# An antibody Fv against Roseburia acylphosphatase

A phenylalanine stands out on one strand of our target, acylphosphatase from Roseburia, in a site that also takes in neighbouring strands, loops and an acidic stretch of helix. What should an antibody offer such a surface?

Target sequence: MEIRQHLNVYGRVQGVGFRYRAKRMADALELTGTVRNMEDGSVELEVQGDDRLIEEYIDRLCHSSYIFVSRIERCDREPVSEQDFRILDYY

Starting Fv: VH: QVQLVQSGAEVKKPGASVKVSCKASGYTFTFYPINWVRQAPGQGLEWMGWINPEDGDTNYAQKVQGRVTMTADTSTSTAYMDLRSLRSDDTAVYYCAREERERSGTVIVGSWVWGQGTTVTVSS VL: DIVMTQTPLSLSVTPGQPASISCKSSQSLLYNKSNTFLYWYLQKPGQPPQLLIYEASYRLSGVPDRFSGSGSGTDFTLKISRVEAEDVGIYYCMQELSRRYTFGQGTKVEIK

Predicted complex (target, then binder):
């Protein structure tokens, strides 16, 4: 089932390659959305696609040698017409 | 369905080495680091280190640095912990544990899935 | 490595009475002014550790509200407002600042 989720990601997640990993994993799982650094040191992530693949995506994002995700706060959003996953440069 | 199955109990003499295995199933082995934690009889938990099977990267606790090597064999989905120059105070139950995300309502929080433990006894 | 010091190491409590466990770290666990990498676990007899409190003060879903965590920087406290028989076990604080985990010595909680 296609869904869209908004994720606020907290932990050691800026300056450690997290956004690049988020895009690489989304592309591999054919998910669309956006990722950007926030001023409070967190990362904002929107991801859209098959609900089971989104759960796998979250698992793959959180488990890395350099990245430490302490918690994720998520909520549902309405799906949009979207073709890729993009890194946004605002922070 | 995630399982971590460890090798059997070992009895060793001081100065020997031990290699404990941890076979993973029910998930993609390279996606999750494996931690090693030990617990001496009547004592608390002591983290020994982790290995990331994705790239082979490791990180060891200061107390065991220089005596421990952690490896992973991706073809068999098995992690190994090799502890050298054993002393009697290395007698403990050794656990492998995989990092996991626990779902708590709208919040996702880190936790661990644990193997069954491997008893290592070091005696002369 | 960051040293975690728990007090007391053993606690014998009459059912229904409060319990309090202190945890001190050798350096601040505050990261990025937004995260405190301090966690409380309970290891019940014969079971692996289970998470109770994350980021010093947040209860995991399903953990009874009689458990509360507080503190910041280097000084942290776990409180059980009314100890029940099912709360028996060893309580650990743990830090996760740089994925070099360290545990406190543990506090054994028993019913007297």
């Amino acid at each position: 089932m296609e869904i869209r989720q908004h994720l606020n990601v907290y932990g050691r997640v800026q300056g450690v390659g997290f956004r690049y990993r988020a895009k690489r994993m989304a592309d591999a799982l054919e998910l669309t959305g956006t990722v950007r650094n926030m001023e409070d040191g967190s990362v904002e992530l929107e991801v859209q696609g098959d609900d089971r693949l989104i759960e796998e995506y979250i698992d793959r994002l959180c488990h890395s040698s350099y990245i430490f995700v302490s918690r994720i706060e998520r909520c549902d959003r309405e799906p949009v017409s979207e073709q890729d996953f993009r890194i946004l440069d605002y922070y | 369905q995630v399982q971590l199955v460890q090798s059997g109990a070992e009895v060793k003499k001081p100065g020997a080495s031990v290699k404990v295995s941890c076979k993973a199933s029910g998930y993609t082995f390279t996606f999750y680091p494996i931690n090693w934690v030990r617990q001496a009889p009547g004592q608390g938990l002591e983290w020994m280190g982790w290995i990331n099977p994705e790239d082979g990267d490791t990180n060891y606790a200061q107390k065991v640095q220089g005596r421990v090597t952690m490896t992973a064999d991706t073809s068999t989905s098995t992690a190994y912990m090799d502890l050298r120059s054993l002393r009697s105070d290395d007698t403990a139950v050794y656990y492998c544990a995989r990092e996991e995300r626990e779902r708590s309502g709208t919040v996702i929080v880190g936790s661990w899935v644990w193997g069954q433990g491997t008893t290592v006894t070091v005696s002369s | 490595d960051i040293v975690m010091t728990q007090t007391p190491l053993s606690l014998s409590v009459t059912p229904g009475q409060p319990a309090s466990i202190s945890c001190k770290s050798s350096q601040s666990l505050l990261y990025n002014k937004s995260n405190t990498f301090l966690y409380w676990y309970l290891q019940k007899p014969g079971q692996p550790p289970q998470l109770l409190i994350y980021e010093a003060s947040y209860r995991l879903s399903g953990v009874p509200d009689r458990f509360s965590g507080s503190g910041s920087g280097t000084d942290f406290t776990l409180k059980i407002s009314r100890v029940e028989a099912e709360d028996v076990g060893i309580y650990y604080c743990m830090q996760e600042l740089s994925r070099r985990y360290t545990f406190g010595q543990g506090t054994k909680v028993e019913i007297k």

Every structure and binding effect here comes from computation, not experiment. HC and LC mark the binder's heavy and light chains, and residues without either prefix belong to the target. Numbering runs sequentially along each chain. Each variant is built on and compared with the incumbent, the best design so far.

## HC phenylalanine 31 to serine, LC serine 34 to tyrosine

What happens when CDR-H1 loses a ring and CDR-L1 gains one? Predicted binding is reduced, and the starting design stays. HC Phe31 lay against Arg60, while LC Ser34 grazed Asp40. The variant has no reliable pose, so we cannot tell whether lost packing or added bulk matters.

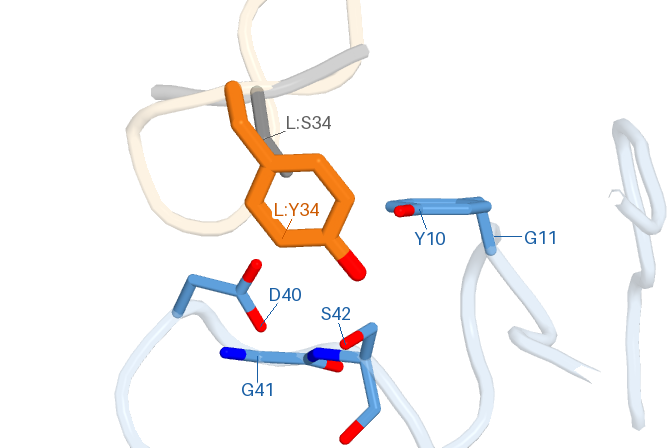
LC serine 34 to tyrosine is shown with Tyr10, Gly11 and Asp40, the old side chain gray, the new one orange and target residues blue. Only one of the repeated predictions is pictured each time, with dashes for its possible hydrogen bonds; the text counts only contacts that most of the models share.

## HC arginine 103 to lysine, LC phenylalanine 37 to glutamate

How does a different cation in CDR-H3 fare alongside an acid in CDR-L1? The pair underperforms in silico and is dropped. HC Arg103 formed a salt bridge with Glu55, and LC Phe37 covered Gly11 and Phe68. The new pose is uncertain, but glutamate seems a poor partner for that nonpolar patch.

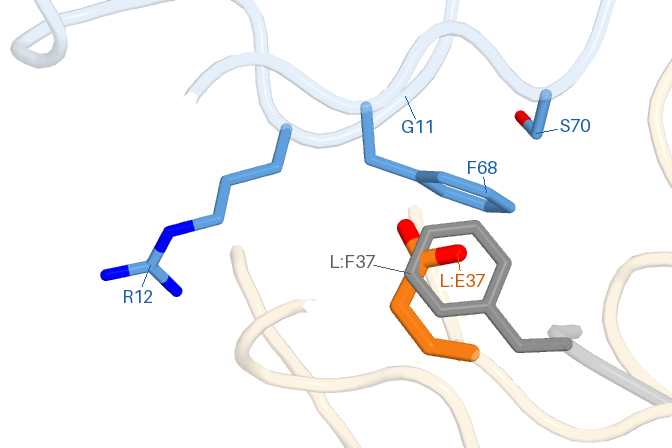
LC phenylalanine 37 to glutamate appears with Gly11, Arg12, Phe68 and Ser70.

## HC arginine 101 to tyrosine, HC glycine 110 to leucine

And if CDR-H3 becomes more hydrophobic? The modelled interface improves, giving a new incumbent. HC Tyr101 keeps arginine's Cys62 contact and hydrogen bond to the Val69 backbone, while trading His63 packing for Val69. Where glycine only brushed Ser70, HC Leu110 pairs with its backbone and rests on Phe68. LC Tyr39 loses its Ser70 bond, but extra nonpolar burial may outweigh that.

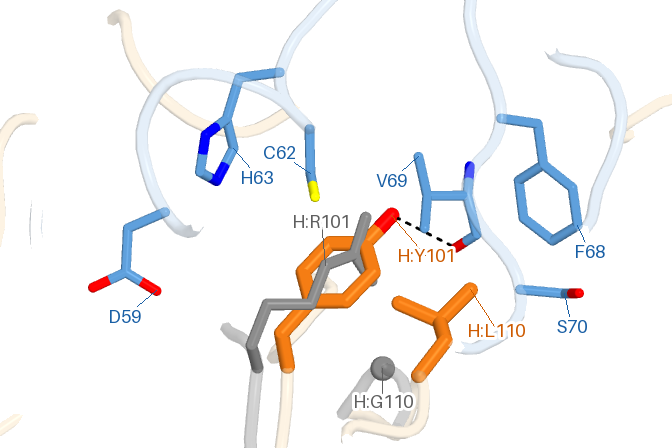
HC arginine 101 to tyrosine and glycine 110 to leucine appear with Cys62, His63, Phe68, Val69 and Ser70.

## HC tyrosine 101 to arginine, LC serine 98 to aspartate

Suppose arginine returns, with an acid in CDR-L3? The modelled interaction gets weaker, so HC Tyr101 stays. HC Arg101 bridges to Glu55 and Asp59 but abandons Val69, while HC Arg103 loses its own Asp59 bridge. The arginines may be competing. LC Asp98 scarcely reaches Arg12.

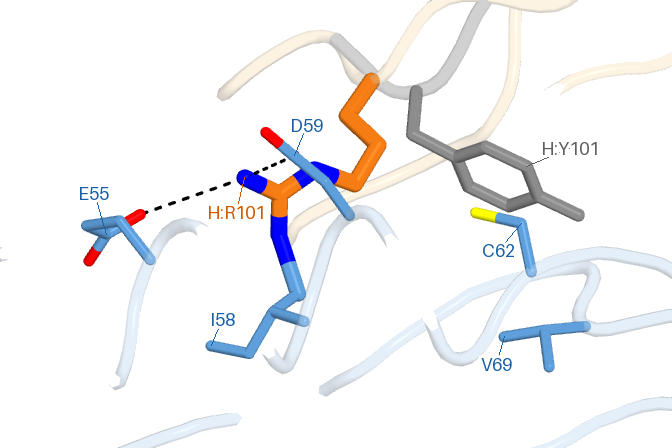
HC tyrosine 101 to arginine appears with Glu55, Asp59, Cys62 and Val69.

## HC glycine 105 to serine

What does a small side chain do within CDR-H3? It is predicted to destabilize the complex and is discarded. Glycine had no lasting contact; serine skims Arg74, and HC Ser104 gains a backbone hydrogen bond there. These contacts do not explain the loss, though the loop may need glycine's flexibility.

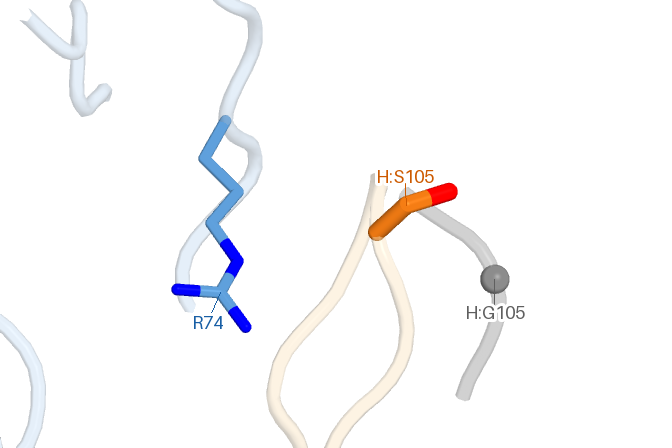
HC glycine 105 to serine appears with Arg74, the old binder superimposed on the new pose.

## HC threonine 106 to leucine, LC arginine 99 to glycine

What if CDR-H3 gains bulk while CDR-L3 sheds it? The modelled interface deteriorates, and the incumbent holds. HC Leu106 preserves the backbone bond to Arg74, but LC Gly99 cannot cover Phe68 as arginine did. HC Ile108 also leaves Ile58, and HC Leu110 loses its Ser70 bond, suggesting a wider loosening.

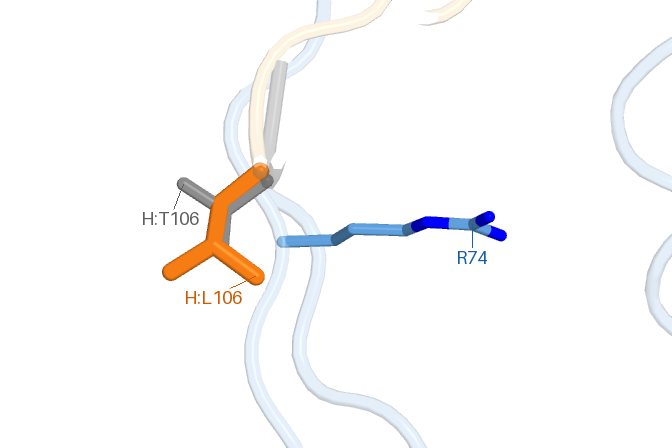
HC threonine 106 to leucine appears with Arg74.

## HC leucine 110 to glutamine

Does polarity matter at this CDR-H3 position? Glutamine underperforms in silico, so leucine remains. Both touch Phe68 and pair with the Ser70 backbone. With the contacts alike, the likely cause is the cost of burying an amide against an aromatic ring.

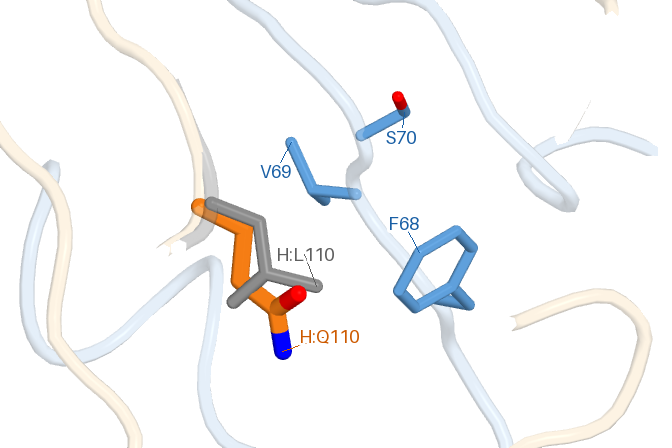
HC leucine 110 to glutamine appears with Phe68, Val69 and Ser70.

## HC valine 107 to phenylalanine, LC serine 98 to glutamate

How about a ring in CDR-H3 and an acid in CDR-L3? Predicted binding is sharply reduced, and neither is kept. HC Val107 sat against Arg71; LC Ser98 had no stable partner. No dependable pose emerges. Valine's preference for extended backbones could matter, although both variants with an acid at LC 98 lose ground.

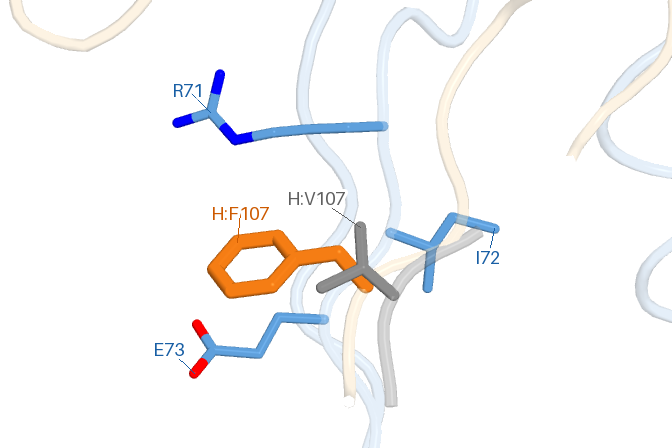
HC valine 107 to phenylalanine appears with Arg71, Ile72 and Glu73.

## HC proline 33 to phenylalanine, LC glutamate 96 to alanine

What follows from enlarging a CDR-H1 residue and trimming one in CDR-L3? The modelled interaction gets stronger, and both carry forward. HC Pro33 had no persistent contact in the incumbent, whereas phenylalanine spreads over His63, Ser64 and Ser65, and new hydrogen bonds form nearby. LC Ala96 still meets Phe68, now without a charge. Either change could help.

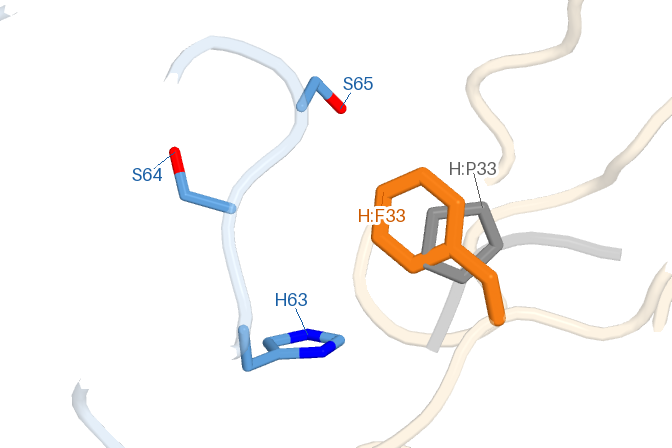
HC proline 33 to phenylalanine appears with His63, Ser64 and Ser65.

## LC lysine 33 to asparagine

What does removing a CDR-L1 charge do? It is predicted to stabilize the complex and joins the incumbent. Neither residue holds a target contact, while LC Asn35 loses its Gly11 bond and LC Phe37 leaves Phe68. The contacts leave this gain unexplained.

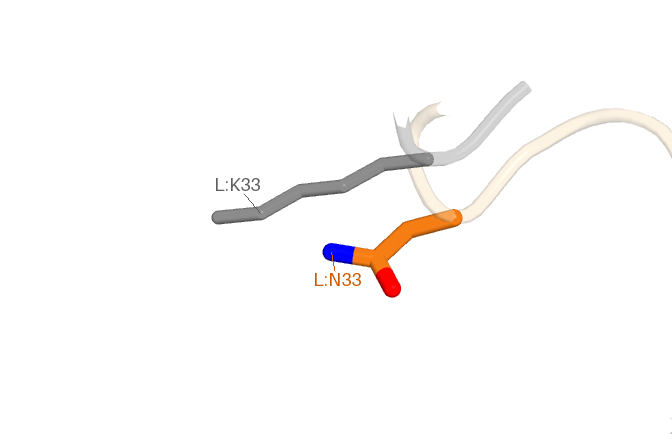
LC lysine 33 to asparagine appears with no target residue close enough to draw.

## HC arginine 103 to isoleucine, LC alanine 96 to proline

How do nonpolar replacements in both third CDRs fare? The modelled interface deteriorates badly, and the incumbent stays. HC Arg103 bridged Glu55 and Asp59, albeit near the like-charged Arg74; isoleucine merely grazes Arg74. LC Pro96 meets Phe68 more fully, but LC Leu97 loses its backbone bond to Arg12. The missing salt bridges are plausible suspects.

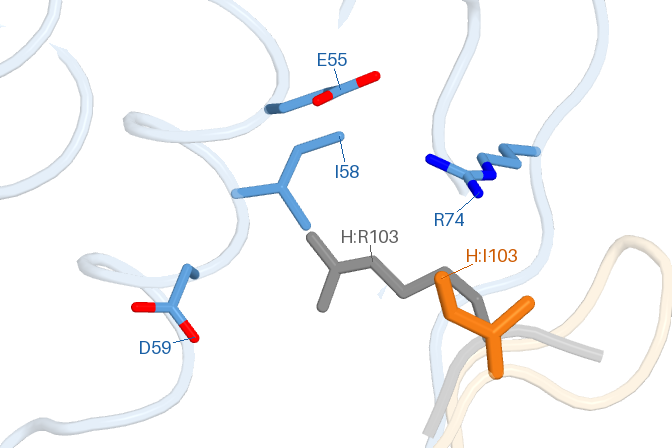
HC arginine 103 to isoleucine appears with Glu55, Ile58, Asp59 and Arg74.

## HC tyrosine 32 to arginine, HC phenylalanine 33 to glycine

Suppose CDR-H1 trades two rings for a charge and a glycine? Predicted binding is reduced, so both rings stay. HC Arg32 forms a salt bridge with Asp59, which tyrosine hardly touched. HC Gly33 bonds to His63 through its backbone but gives up packing on Ser64 and Ser65. Polar gains may not repay the lost ring surface.

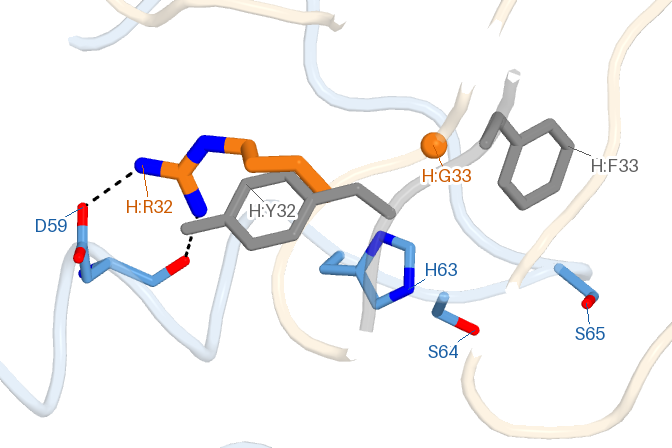
HC tyrosine 32 to arginine and phenylalanine 33 to glycine appear with Asp59, His63, Ser64 and Ser65.

## HC valine 109 to arginine, LC phenylalanine 37 to tyrosine

What about a charge in CDR-H3 and a hydroxyl in CDR-L1? This variant outperforms in silico and becomes the incumbent. HC Arg109, like valine, only skirts Ser70 and Arg71. LC Tyr37 keeps the ring on Ser70, adds Gly11 packing, and hydrogen-bonds to Ser70 and the Gly11 backbone. That suggests the hydroxyl helps, though no variant isolates it.

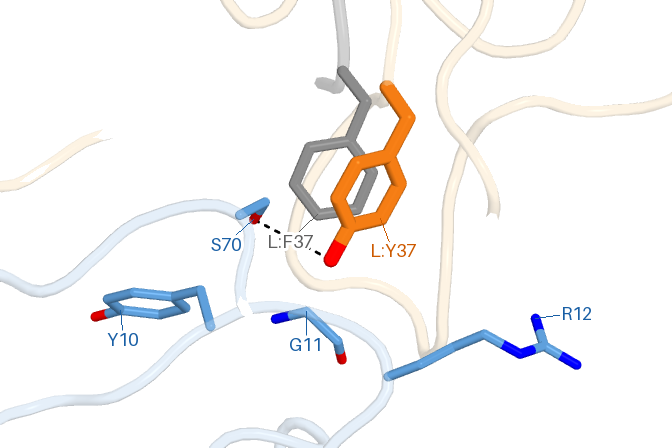
LC phenylalanine 37 to tyrosine appears with Tyr10, Gly11, Arg12 and Ser70.

## HC isoleucine 108 to tyrosine

How does an aromatic compare with a branched side chain here in CDR-H3? The modelled interaction gets much weaker, and isoleucine stays. Tyrosine retains the Ile72 and Arg74 contacts and adds hydrogen bonds to Glu55 and Arg74, but loses Ile58. HC Arg103 also surrenders its Asp59 bridge and its bond to the Glu55 backbone, perhaps crowded by the ring.

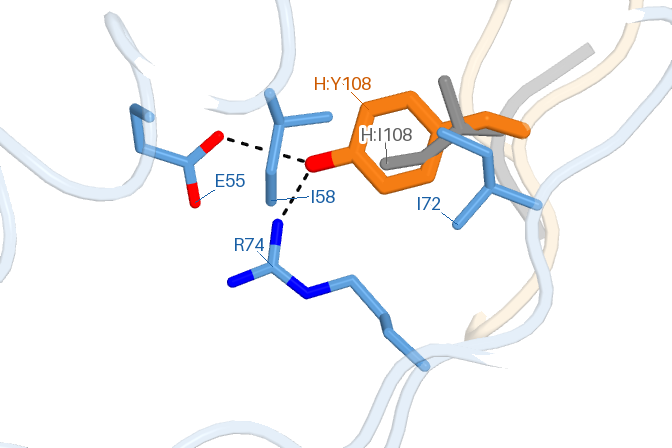
HC isoleucine 108 to tyrosine appears with Glu55, Ile58, Ile72 and Arg74.

## HC arginine 103 to phenylalanine, LC tyrosine 31 to methionine

What if CDR-H3 gains a ring and CDR-L1 loses one? The pair is predicted to destabilize the complex severely and is dropped. Phenylalanine cannot make HC Arg103's salt bridges, and methionine lacks the flat face LC Tyr31 laid on Gly11 and Arg12. With the pose unresolved, neither can be singled out.

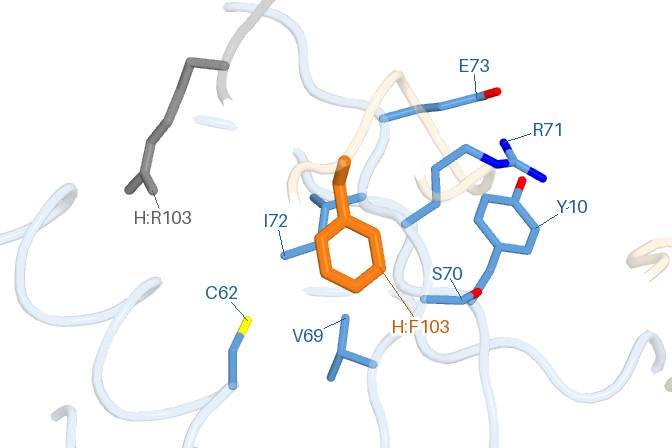
HC arginine 103 to phenylalanine appears with Cys62, Val69, Ser70 and Arg71, the variant superimposed on the earlier design's pose.

## HC tyrosine 32 to aspartate, LC tyrosine 31 to leucine

What comes of replacing a tyrosine in each first CDR? Predicted binding is greatly reduced, leaving the incumbent in place. The pose is too uncertain to read, but HC Asp32 might repel Asp59, and LC Leu31 removes the ring from Gly11 and Arg12.

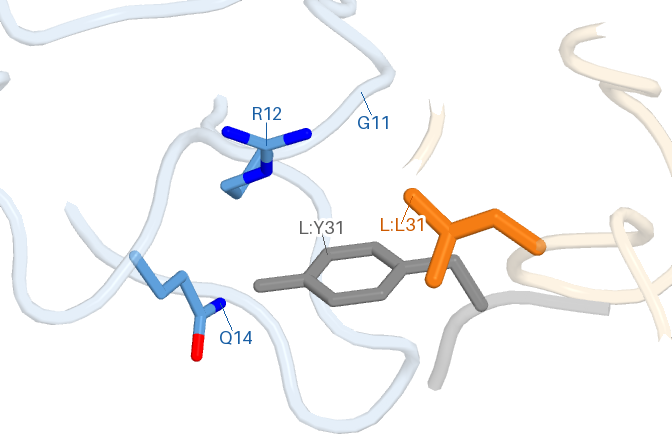
LC tyrosine 31 to leucine appears with Gly11, Arg12 and Gln14.

## What does this target want?

The best design carries HC Phe33, Tyr101, Arg109 and Leu110, and LC Asn33, Tyr37 and Ala96. It far outperforms the start in silico, with a confidently modelled interface.

Final Fv: VH: QVQLVQSGAEVKKPGASVKVSCKASGYTFTFYFINWVRQAPGQGLEWMGWINPEDGDTNYAQKVQGRVTMTADTSTSTAYMDLRSLRSDDTAVYYCAREEYERSGTVIRLSWVWGQGTTVTVSS VL: DIVMTQTPLSLSVTPGQPASISCKSSQSLLYNNSNTYLYWYLQKPGQPPQLLIYEASYRLSGVPDRFSGSGSGTDFTLKISRVEAEDVGIYYCMQALSRRYTFGQGTKVEIK

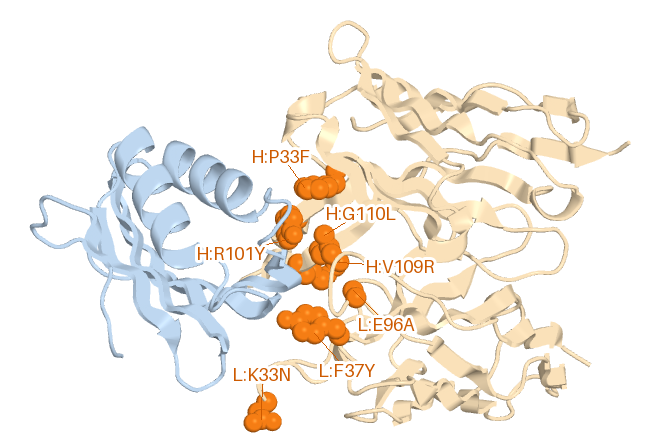
The final complex shows the target in pale blue, the binder in pale orange and side chains differing from the start as orange spheres.

The predictions favor a CDR-H3 that pairs its backbone with Ser70, Ile72 and Arg74. Single mutations give the firmest lessons: isoleucine at HC 108 against Ile58 and Ile72, leucine at HC 110 on Phe68, glycine at HC 105 and, for unclear reasons, asparagine over lysine at LC 33.

Paired mutations more tentatively favor HC Arg103 for the helix acids, LC Arg99 on Phe68, and rings at HC 33 over His63 to Ser65, HC 101 on Cys62 and Val69, and LC 31 and 37 around Gly11, with a hydroxyl at LC 37.

They argue against a polar residue at HC 110, rings at HC 107 or 108, acids at LC 37 or 98, and trading close packing for extra salt bridges or hydrogen bonds.